Reshaping a minibinder against a YopX domain protein

An arginine sits on a strand of the target site, sharing the sheet with a phenylalanine and a tyrosine, with loops and a helical stretch nearby. The target is a YopX protein domain-containing protein from Eubacteriales Family XIII. Incertae Sedis, and the sequence shown may be just one domain of it. Every structure and every gain or loss of binding described here was computed, not measured.

Target: MAIKKISLKIKKHEEPDAIVGAWLTQKDLKEIEASVGEFIYASIGWSGSKSCRAKILGILPESEAGTVGLTEDRIYEGNFKEGETCRVWKHTIWF

Starting binder: VKKFIIIYIKQQIRNIRRRMRRRRRLMRRLLRRGGSARKIRRAFQLFAELDQPEMMEIEQLEEMLEEIEEQD

Predicted structure:
């Protein structure tokens, strides 16, 4: 089984009490074969030095296609900046 | 060949440990700044869910290093 990865632009997403969170459009969720409640991995580059995991907490309106919303703590952990493009995929156990 | 694989595996271990350290710093900041009780509770739960598989990944990578270093 091949892991499906997509490229999405990082946006900071704020909701009350949200942490370790990610939001994707329904279309993008379908593309990576993931659902709300599951984890994703987000990475920039190939070394793994800019990466994080996040739990899918909700769905973005389709007008925001091509973006991934991340809570501020995820952007910090991954050493990301808003506007950067990261690769996103469904996190499976061990690779 | 063997040296490159060792270097790559060690780099992956360092990357994982760095993410875990940043996660602990985040927790300390939440506790110091008095974030909402709900947010702090969620952080404890979710950080544990992230740490557990990453510790297993480190263990697997360390086992691979041991195997490679013992082949000769």
């Amino acid at each position: 089984m091949a892991i499906k990865k997509i490229s999405l632009k990082i946006k900071k997403h704020e909701e009350p009490d949200a942490i370790v969170g990610a939001w994707l459009t329904q279309k993008d969720l379908k593309e990576i074969e993931a659902s709300v409640g599951e984890f994703i991995y987000a990475s920039i580059g190939w070394s793994g030095s800019k990466s994080c995991r996040a739990k899918i907490l909700g769905i973005l309106p389709e007008s925001e296609a091509g973006t991934v919303g991340l809570t501020e703590d995820r952007i910090y952990e991954g050493n990301f900046k808003e506007g950067e493009t990261c690769r996103v995929w469904k996190h499976t156990i061990w690779f | 060949v063997k040296k490159f694989i060792i270097i790559y595996i060690k780099q992956q271990i360092r990357n994982i440990r760095r993410r875990m350290r940043r996660r602990r710093r985040l927790m300390r900041r939440l506790l110091r700044r008095g974030g909402s009780a709900r947010k702090i509770r969620r952080a404890f739960q979710l950080f544990a869910e992230l740490d557990q598989p990453e510790m297993m990944e480190i263990e697997q990578l360390e086992e691979m290093l041991e195997e490679i270093e013992e082949q000769d």

The binder had 72 residues, in two helices joined by a loop. Its first helix ran past target S47, Y76 and E77, while the second lay along target D17, I19, V20, F39 and the strand arginine, R53. In each round, a script made replacements in the template, meaning the best design so far. Replaced positions always belong to the binder, and target residues are labelled as such.

1. The first replacement was R to K at position 22, in the first helix, where the arginine lay against target Y76 and E77 and hydrogen-bonded to the Y76 backbone. Predicted binding was greatly improved, and the variant became the template. The lysine kept those contacts and added a hydrogen bond to target N79. Its compact charged tip may fit among these partners better than arginine's broad one.

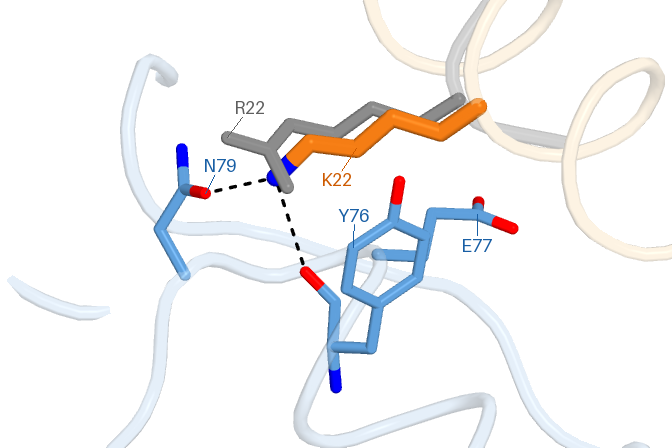
R to K at position 22 beside target Y76, E77 and N79, with the old side chain gray, the new one orange and target residues blue. The close-ups each come from a single predicted structure, whose polar contacts are dashed; some don't hold up in repeat predictions, and the text doesn't count them.

2. This round combined Q to N at position 12, L to F at 30 and L to A at 50. Q12 had hydrogen-bonded to the backbone of target S47, L30 had grazed target I19, and L50 had rested on target F39 and R53. The variant was a far poorer predicted binder, with no reliable placement on the target. Losing the leucine's nonpolar bulk at 50 is a plausible cause, but it was not tested separately.

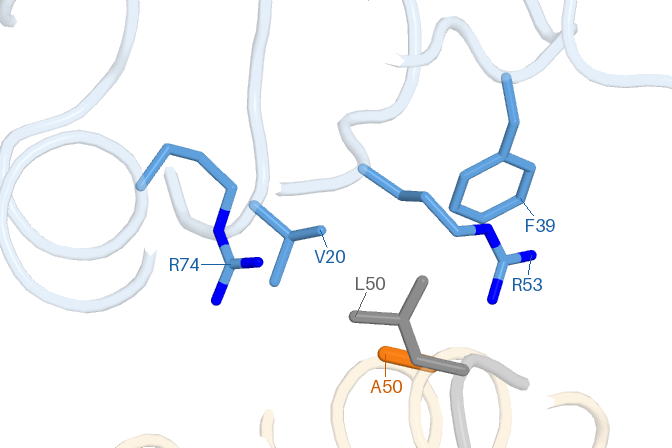
L to A at position 50, overlaid on the earlier design's pose, with target V20, F39, R53 and R74.

3. Next came Q to A at position 11, Q to R at 12 and P to M at 53. Both glutamines had contacted target S47, while the proline, in the second helix, had scarcely reached target R53 and F95. Predicted affinity increased, and all three replacements entered the template. A11 drew back from target S47, R12 lay against it, and M53 spread over target F39, R53 and H91. Methionine offers more reach than proline and suits a helix better, though the gain belongs to the set.

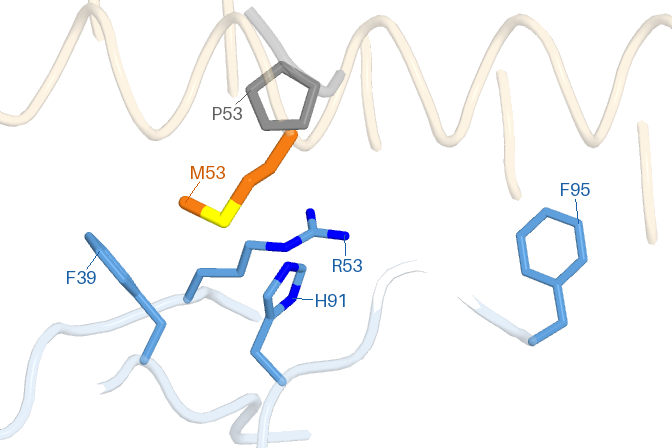
P to M at position 53, with target F39, R53, H91 and F95.

4. The replacements were R to Y at position 12, S to Q at 36, R to H at 42 and E to K at 54. R12 had touched target S47, S36 and R42 had hydrogen-bonded to target D17, and E54 had formed a salt bridge with target R53. The predicted effect was strongly negative, and no dependable pose emerged. Among several possible causes, the lysine would put a positive charge beside the target arginine.

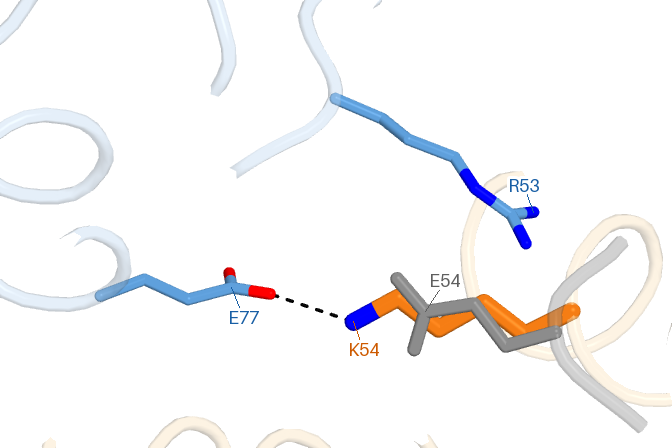
E to K at position 54, with target R53 and E77.

5. Y to T at position 8 was joined by A to W at 43 and E to K at 57. Y8 had leaned on target W46 and hydrogen-bonded to its backbone, A43 had touched target I19, and E57 had paired with target R53. Predicted binding was sharply reduced. W43 still met target I19, but T8 and K57 only brushed the surface. Losing an aromatic contact and a salt bridge together probably contributed.

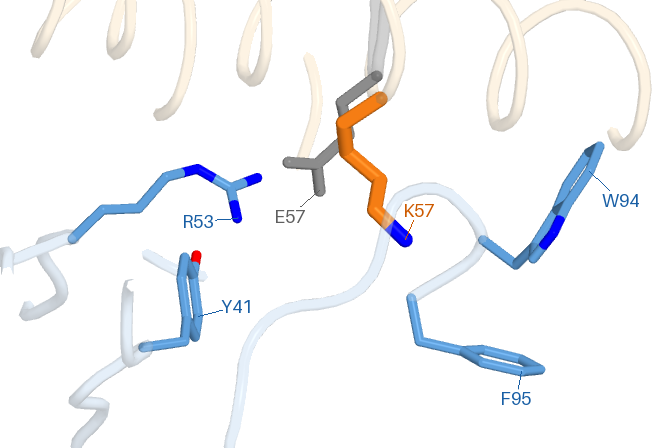
E to K at position 57, with target Y41, R53, W94 and F95.

6. A single replacement, K to F at position 22, exchanged the lysine that bonded to target N79 and the Y76 backbone. Predicted affinity decreased. The ring still lay against target Y76 and E77, but the hydrogen bonds vanished, and binder L26 lost touch with target D73 and Y76. This spot appears to need a hydrogen-bond donor as well as nonpolar contact.

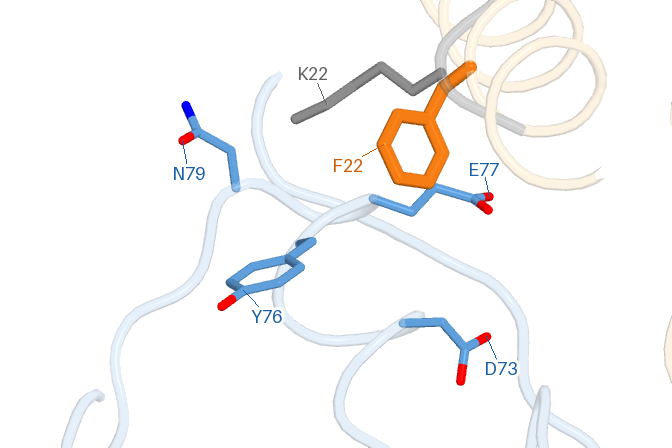
K to F at position 22, with target D73, Y76, E77 and N79.

7. M to N at position 56 replaced a second-helix methionine that rested on target I93. Predicted binding was essentially unchanged, and the template was retained. The asparagine made no lasting contact, suggesting that the methionine had added little.

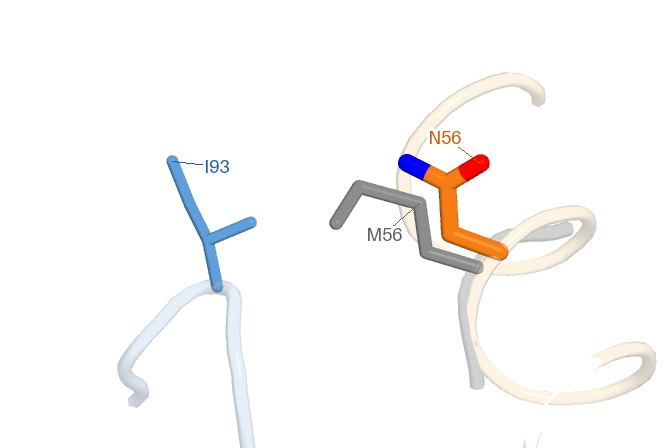
M to N at position 56, with target I93.

8. This variant carried K to Y at position 22, M to Q at 53 and L to V at 61. K22 had bonded to target Y76 and N79, M53 had covered target F39, R53 and H91, and L61 had no regular partner. The combination was predicted to be very damaging. Y22 lost the hydrogen bonds, just as phenylalanine had, and Q53 kept only target H91. Both helices thus seem to have loosened their hold.

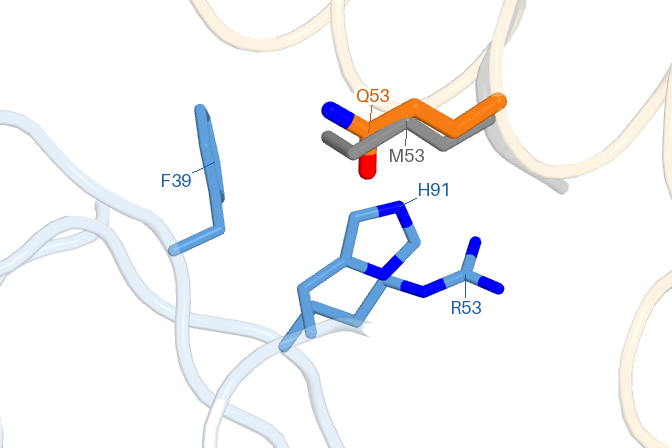
M to Q at position 53, with target F39, R53 and H91.

9. The script tried N to K at position 15, R to M at 42 and E to W at 54. N15 had hydrogen-bonded to the backbone of target S47, R42 to that of target D17, and E54 had paired with target R53. Predicted affinity fell steeply, and the binder could not be placed with confidence. Methionine cannot donate arginine's hydrogen bond, nor can tryptophan form a salt bridge, but the individual costs are unknown.

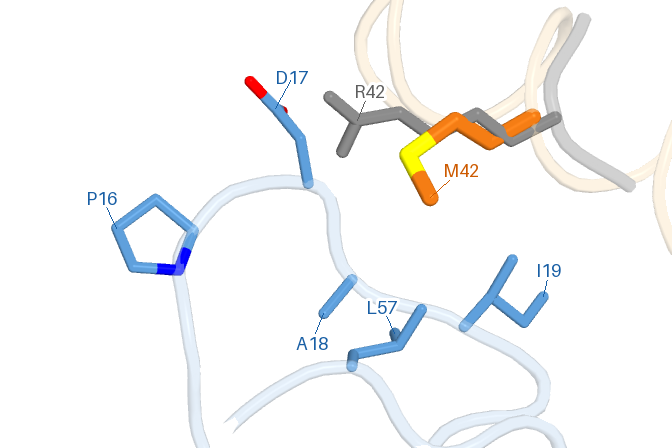
R to M at position 42, with target P16, D17, A18, I19 and L57.

10. R to H at position 38 came with L to D at 46 and E to W at 57. R38 and E57 had formed salt bridges with target D17 and R53, respectively, and L46 had covered target I19 and V20. The result was a much poorer predicted binder. Both bridges disappeared, although H38 and W57 stayed in contact. D46 gained a bridge to target K55 but left I19, perhaps because a carboxylate makes a poor cover for a nonpolar patch.

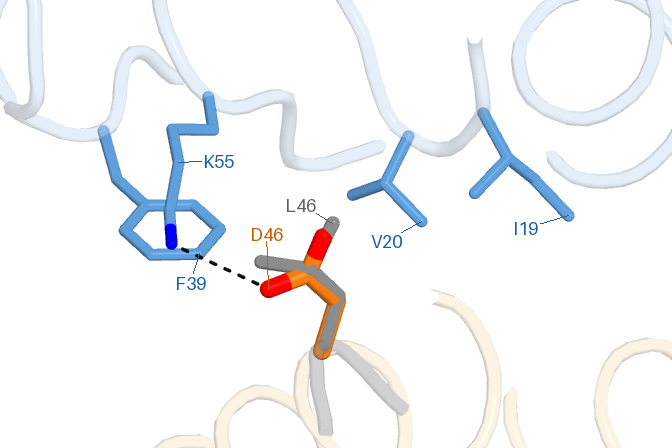
L to D at position 46, with target I19, V20, F39 and K55.

11. The next set was A to Q at position 11, L to N at 30 and E to R at 49. A11 and L30 had only skimmed target S47 and I19, while E49 lay on target F39. Predicted binding was greatly reduced. Q11 and N30 remained marginal. R49 kept the ring contact but brought its charge near target K55, so repulsion may have played a part.

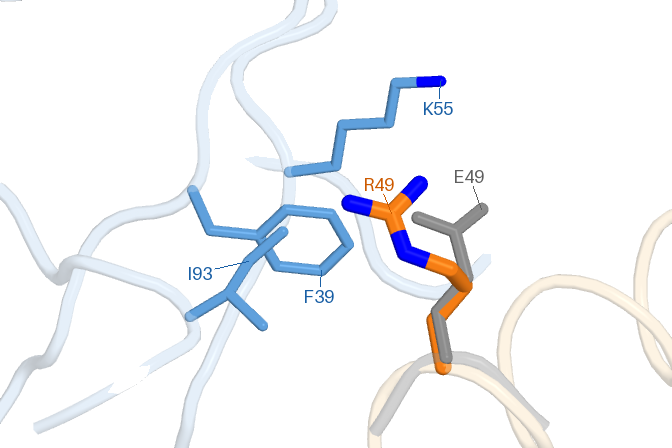
E to R at position 49, with target F39, K55 and I93.

12. M to I at position 53 was combined with E to D at 54 and E to A at 67. M53 had touched target F39, R53 and H91, E54 had bridged to target R53, and E67 had no steady partner. These replacements were predicted to be tolerated, with no clear gain, so none was carried forward. I53 still met target R53 and H91, and D54 kept the bridge. Preserving nonpolar bulk and negative charge apparently sufficed.

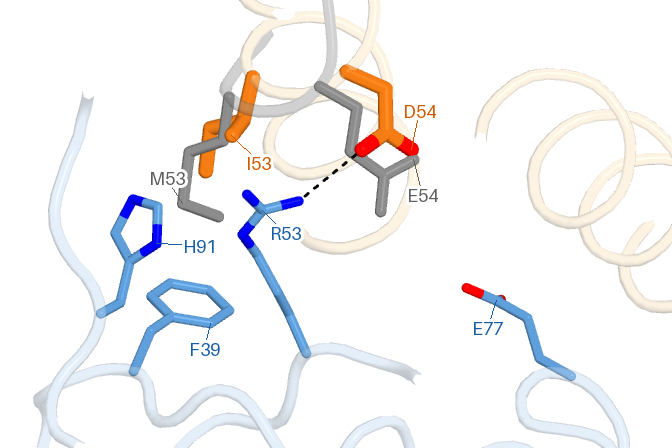
M to I at position 53 and E to D at 54, with target F39, R53, E77 and H91.

13. This round made R to H at position 42, A to Y at 43 and M to S at 53. The old residues had contacted the target at the D17 backbone, at I19 and around F39, respectively. The predicted effect was heavily negative. H42 lost steady contact, Y43 stayed on target I19, and S53 hydrogen-bonded to target R53 but left F39 and H91. The new bond presumably could not offset the lost contacts.

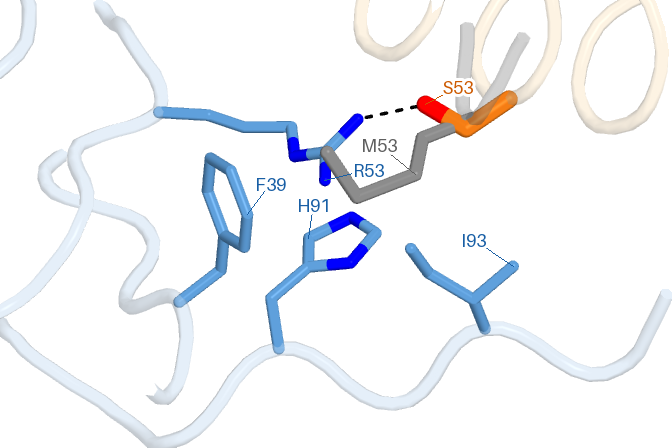
M to S at position 53, with target F39, R53, H91 and I93.

14. L to K at position 26 accompanied R to Y at 42 and Q to V at 60. L26 had nestled against target D73 and Y76, R42 had bonded to the target D17 backbone, and Q60 had touched target F95. Predicted affinity decreased. K26 and V60 hardly reached the target, and Y42 lay on target I19 without the hydrogen bond. Binder S36 and R38 also let go of target D17, suggesting a weaker grip on that loop.

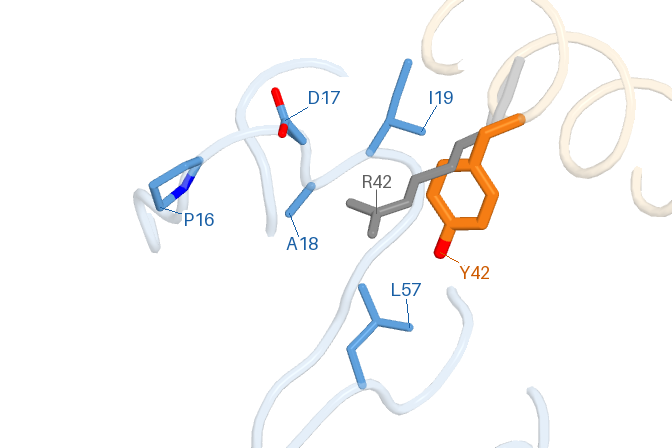
R to Y at position 42, with target P16, D17, A18, I19 and L57.

15. The replacements were L to I at position 26, E to Q at 49, E to D at 54 and M to N at 56. L26 had contacted target D73 and Y76, and the others target F39, R53 and I93, respectively. The set was predicted to be advantageous and became the template. I26, Q49 and D54 kept their partners, while N56 had none. Binder R19 and E57 gained hydrogen bonds to target Y41, which may reflect a slightly better seating, though no single replacement can take the credit.

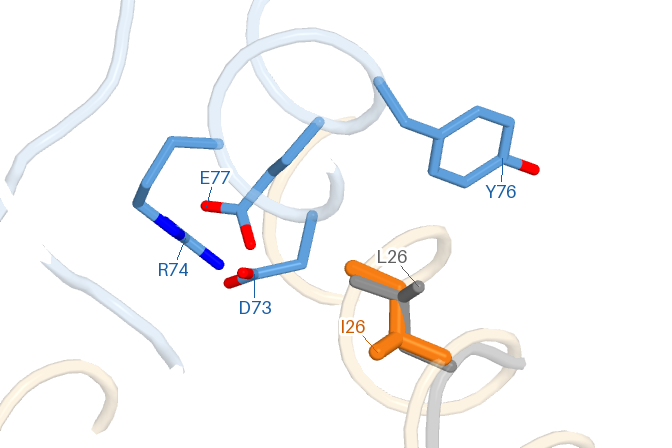
L to I at position 26, with target D73, R74, Y76 and E77.

16. R to K at position 25 was tried with L to A at 46, Q to I at 49 and D to F at 54. R25 had hydrogen-bonded to target Y76, L46 had covered target I19 and V20, Q49 had touched target F39, and D54 had paired with target R53. Predicted binding dropped substantially. I49 held its contact, but K25 lost the hydrogen bond, A46 reached only target V20, and F54 met target R53 without a salt bridge. These losses probably added up.

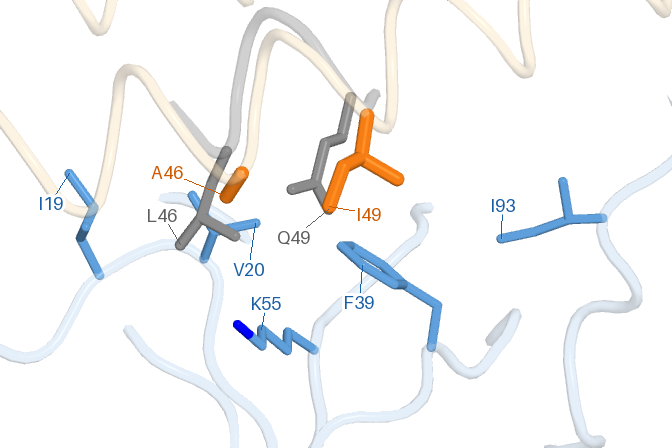
L to A at position 46 and Q to I at 49, with target I19, V20, F39, K55 and I93.

17. This variant had R to L at position 18, K to M at 22, S to R at 36 and E to Y at 57. The old residues had all made hydrogen bonds to the target: R18 to S49, K22 to Y76 and N79, S36 to D17, and E57 to Y41. It was a poorer predicted binder. R36 formed a salt bridge with target D17, but L18 lost contact, M22 made no hydrogen bonds, and Y57 traded target Y41 and R53 for F95. The polar losses likely outweighed the new bridge.

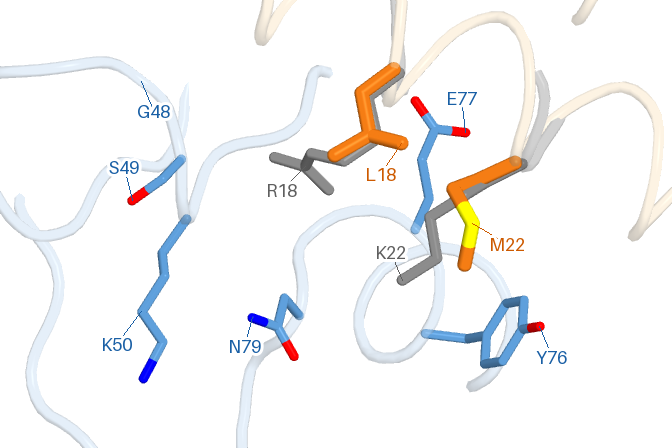
K to M at position 22 and R to L at 18, with target G48, S49, K50, Y76, E77 and N79.

18. K to Q at position 39 was paired with M to G at 53 and D to I at 54. K39 had lain along target D17 and I19, M53 on target F39 and R53, and D54 had bridged to that arginine. Predicted affinity decreased sharply, leaving no trustworthy pose. Glycine removes the side chain and tends to weaken helices, and isoleucine removes the charge, so either may have contributed.

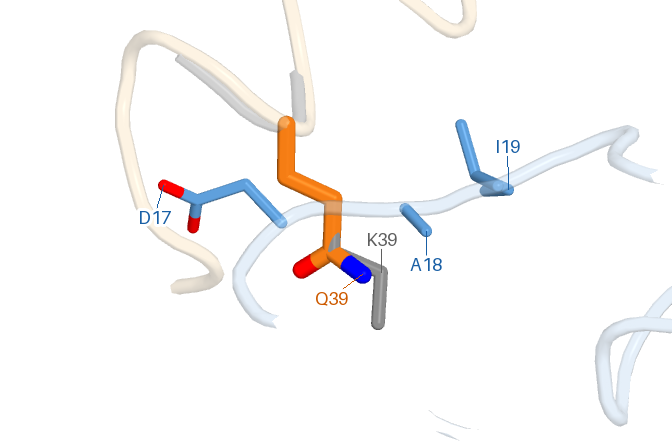
K to Q at position 39, with target D17, A18 and I19.

The best design came from round 15 and also carried the replacements of rounds 1 and 3. It was a far better predicted binder than the start, with a confidently modelled interface.

Final binder: VKKFIIIYIKARIRNIRRRMRKRRRIMRRLLRRGGSARKIRRAFQLFAQLDQMDMNEIEQLEEMLEEIEEQD

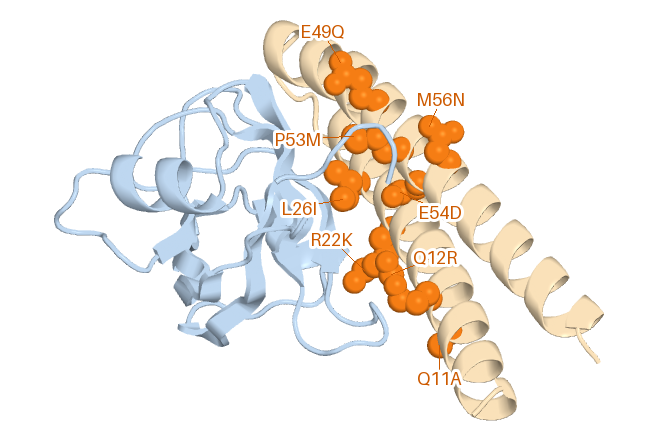
The whole final complex, with the target pale blue, the binder pale orange and side chains that differ from the start as orange spheres.

On the first helix, the predictions favor lysine at position 22, bonding to target Y76 and N79. This is the firmest lesson, since arginine and phenylalanine each fared worse in direct comparisons. Nearby, they favor an aliphatic residue at 26 and polar side chains at 15, 18 and 19 along target S47 to S51.

On the second helix, the evidence comes mostly from combined replacements. It favors leucines at 46 and 50 and methionine or isoleucine at 53, covering the surface from target I19 and V20 to F39 and R53. It also favors acids at 54 and 57 facing target R53, and arginine at 42 reaching the target D17 backbone. Position 56 appears permissive. The predictions argue against aromatic rings at 22, small or polar replacements at 46, 50 and 53, and new positive charges beside target R53 or K55.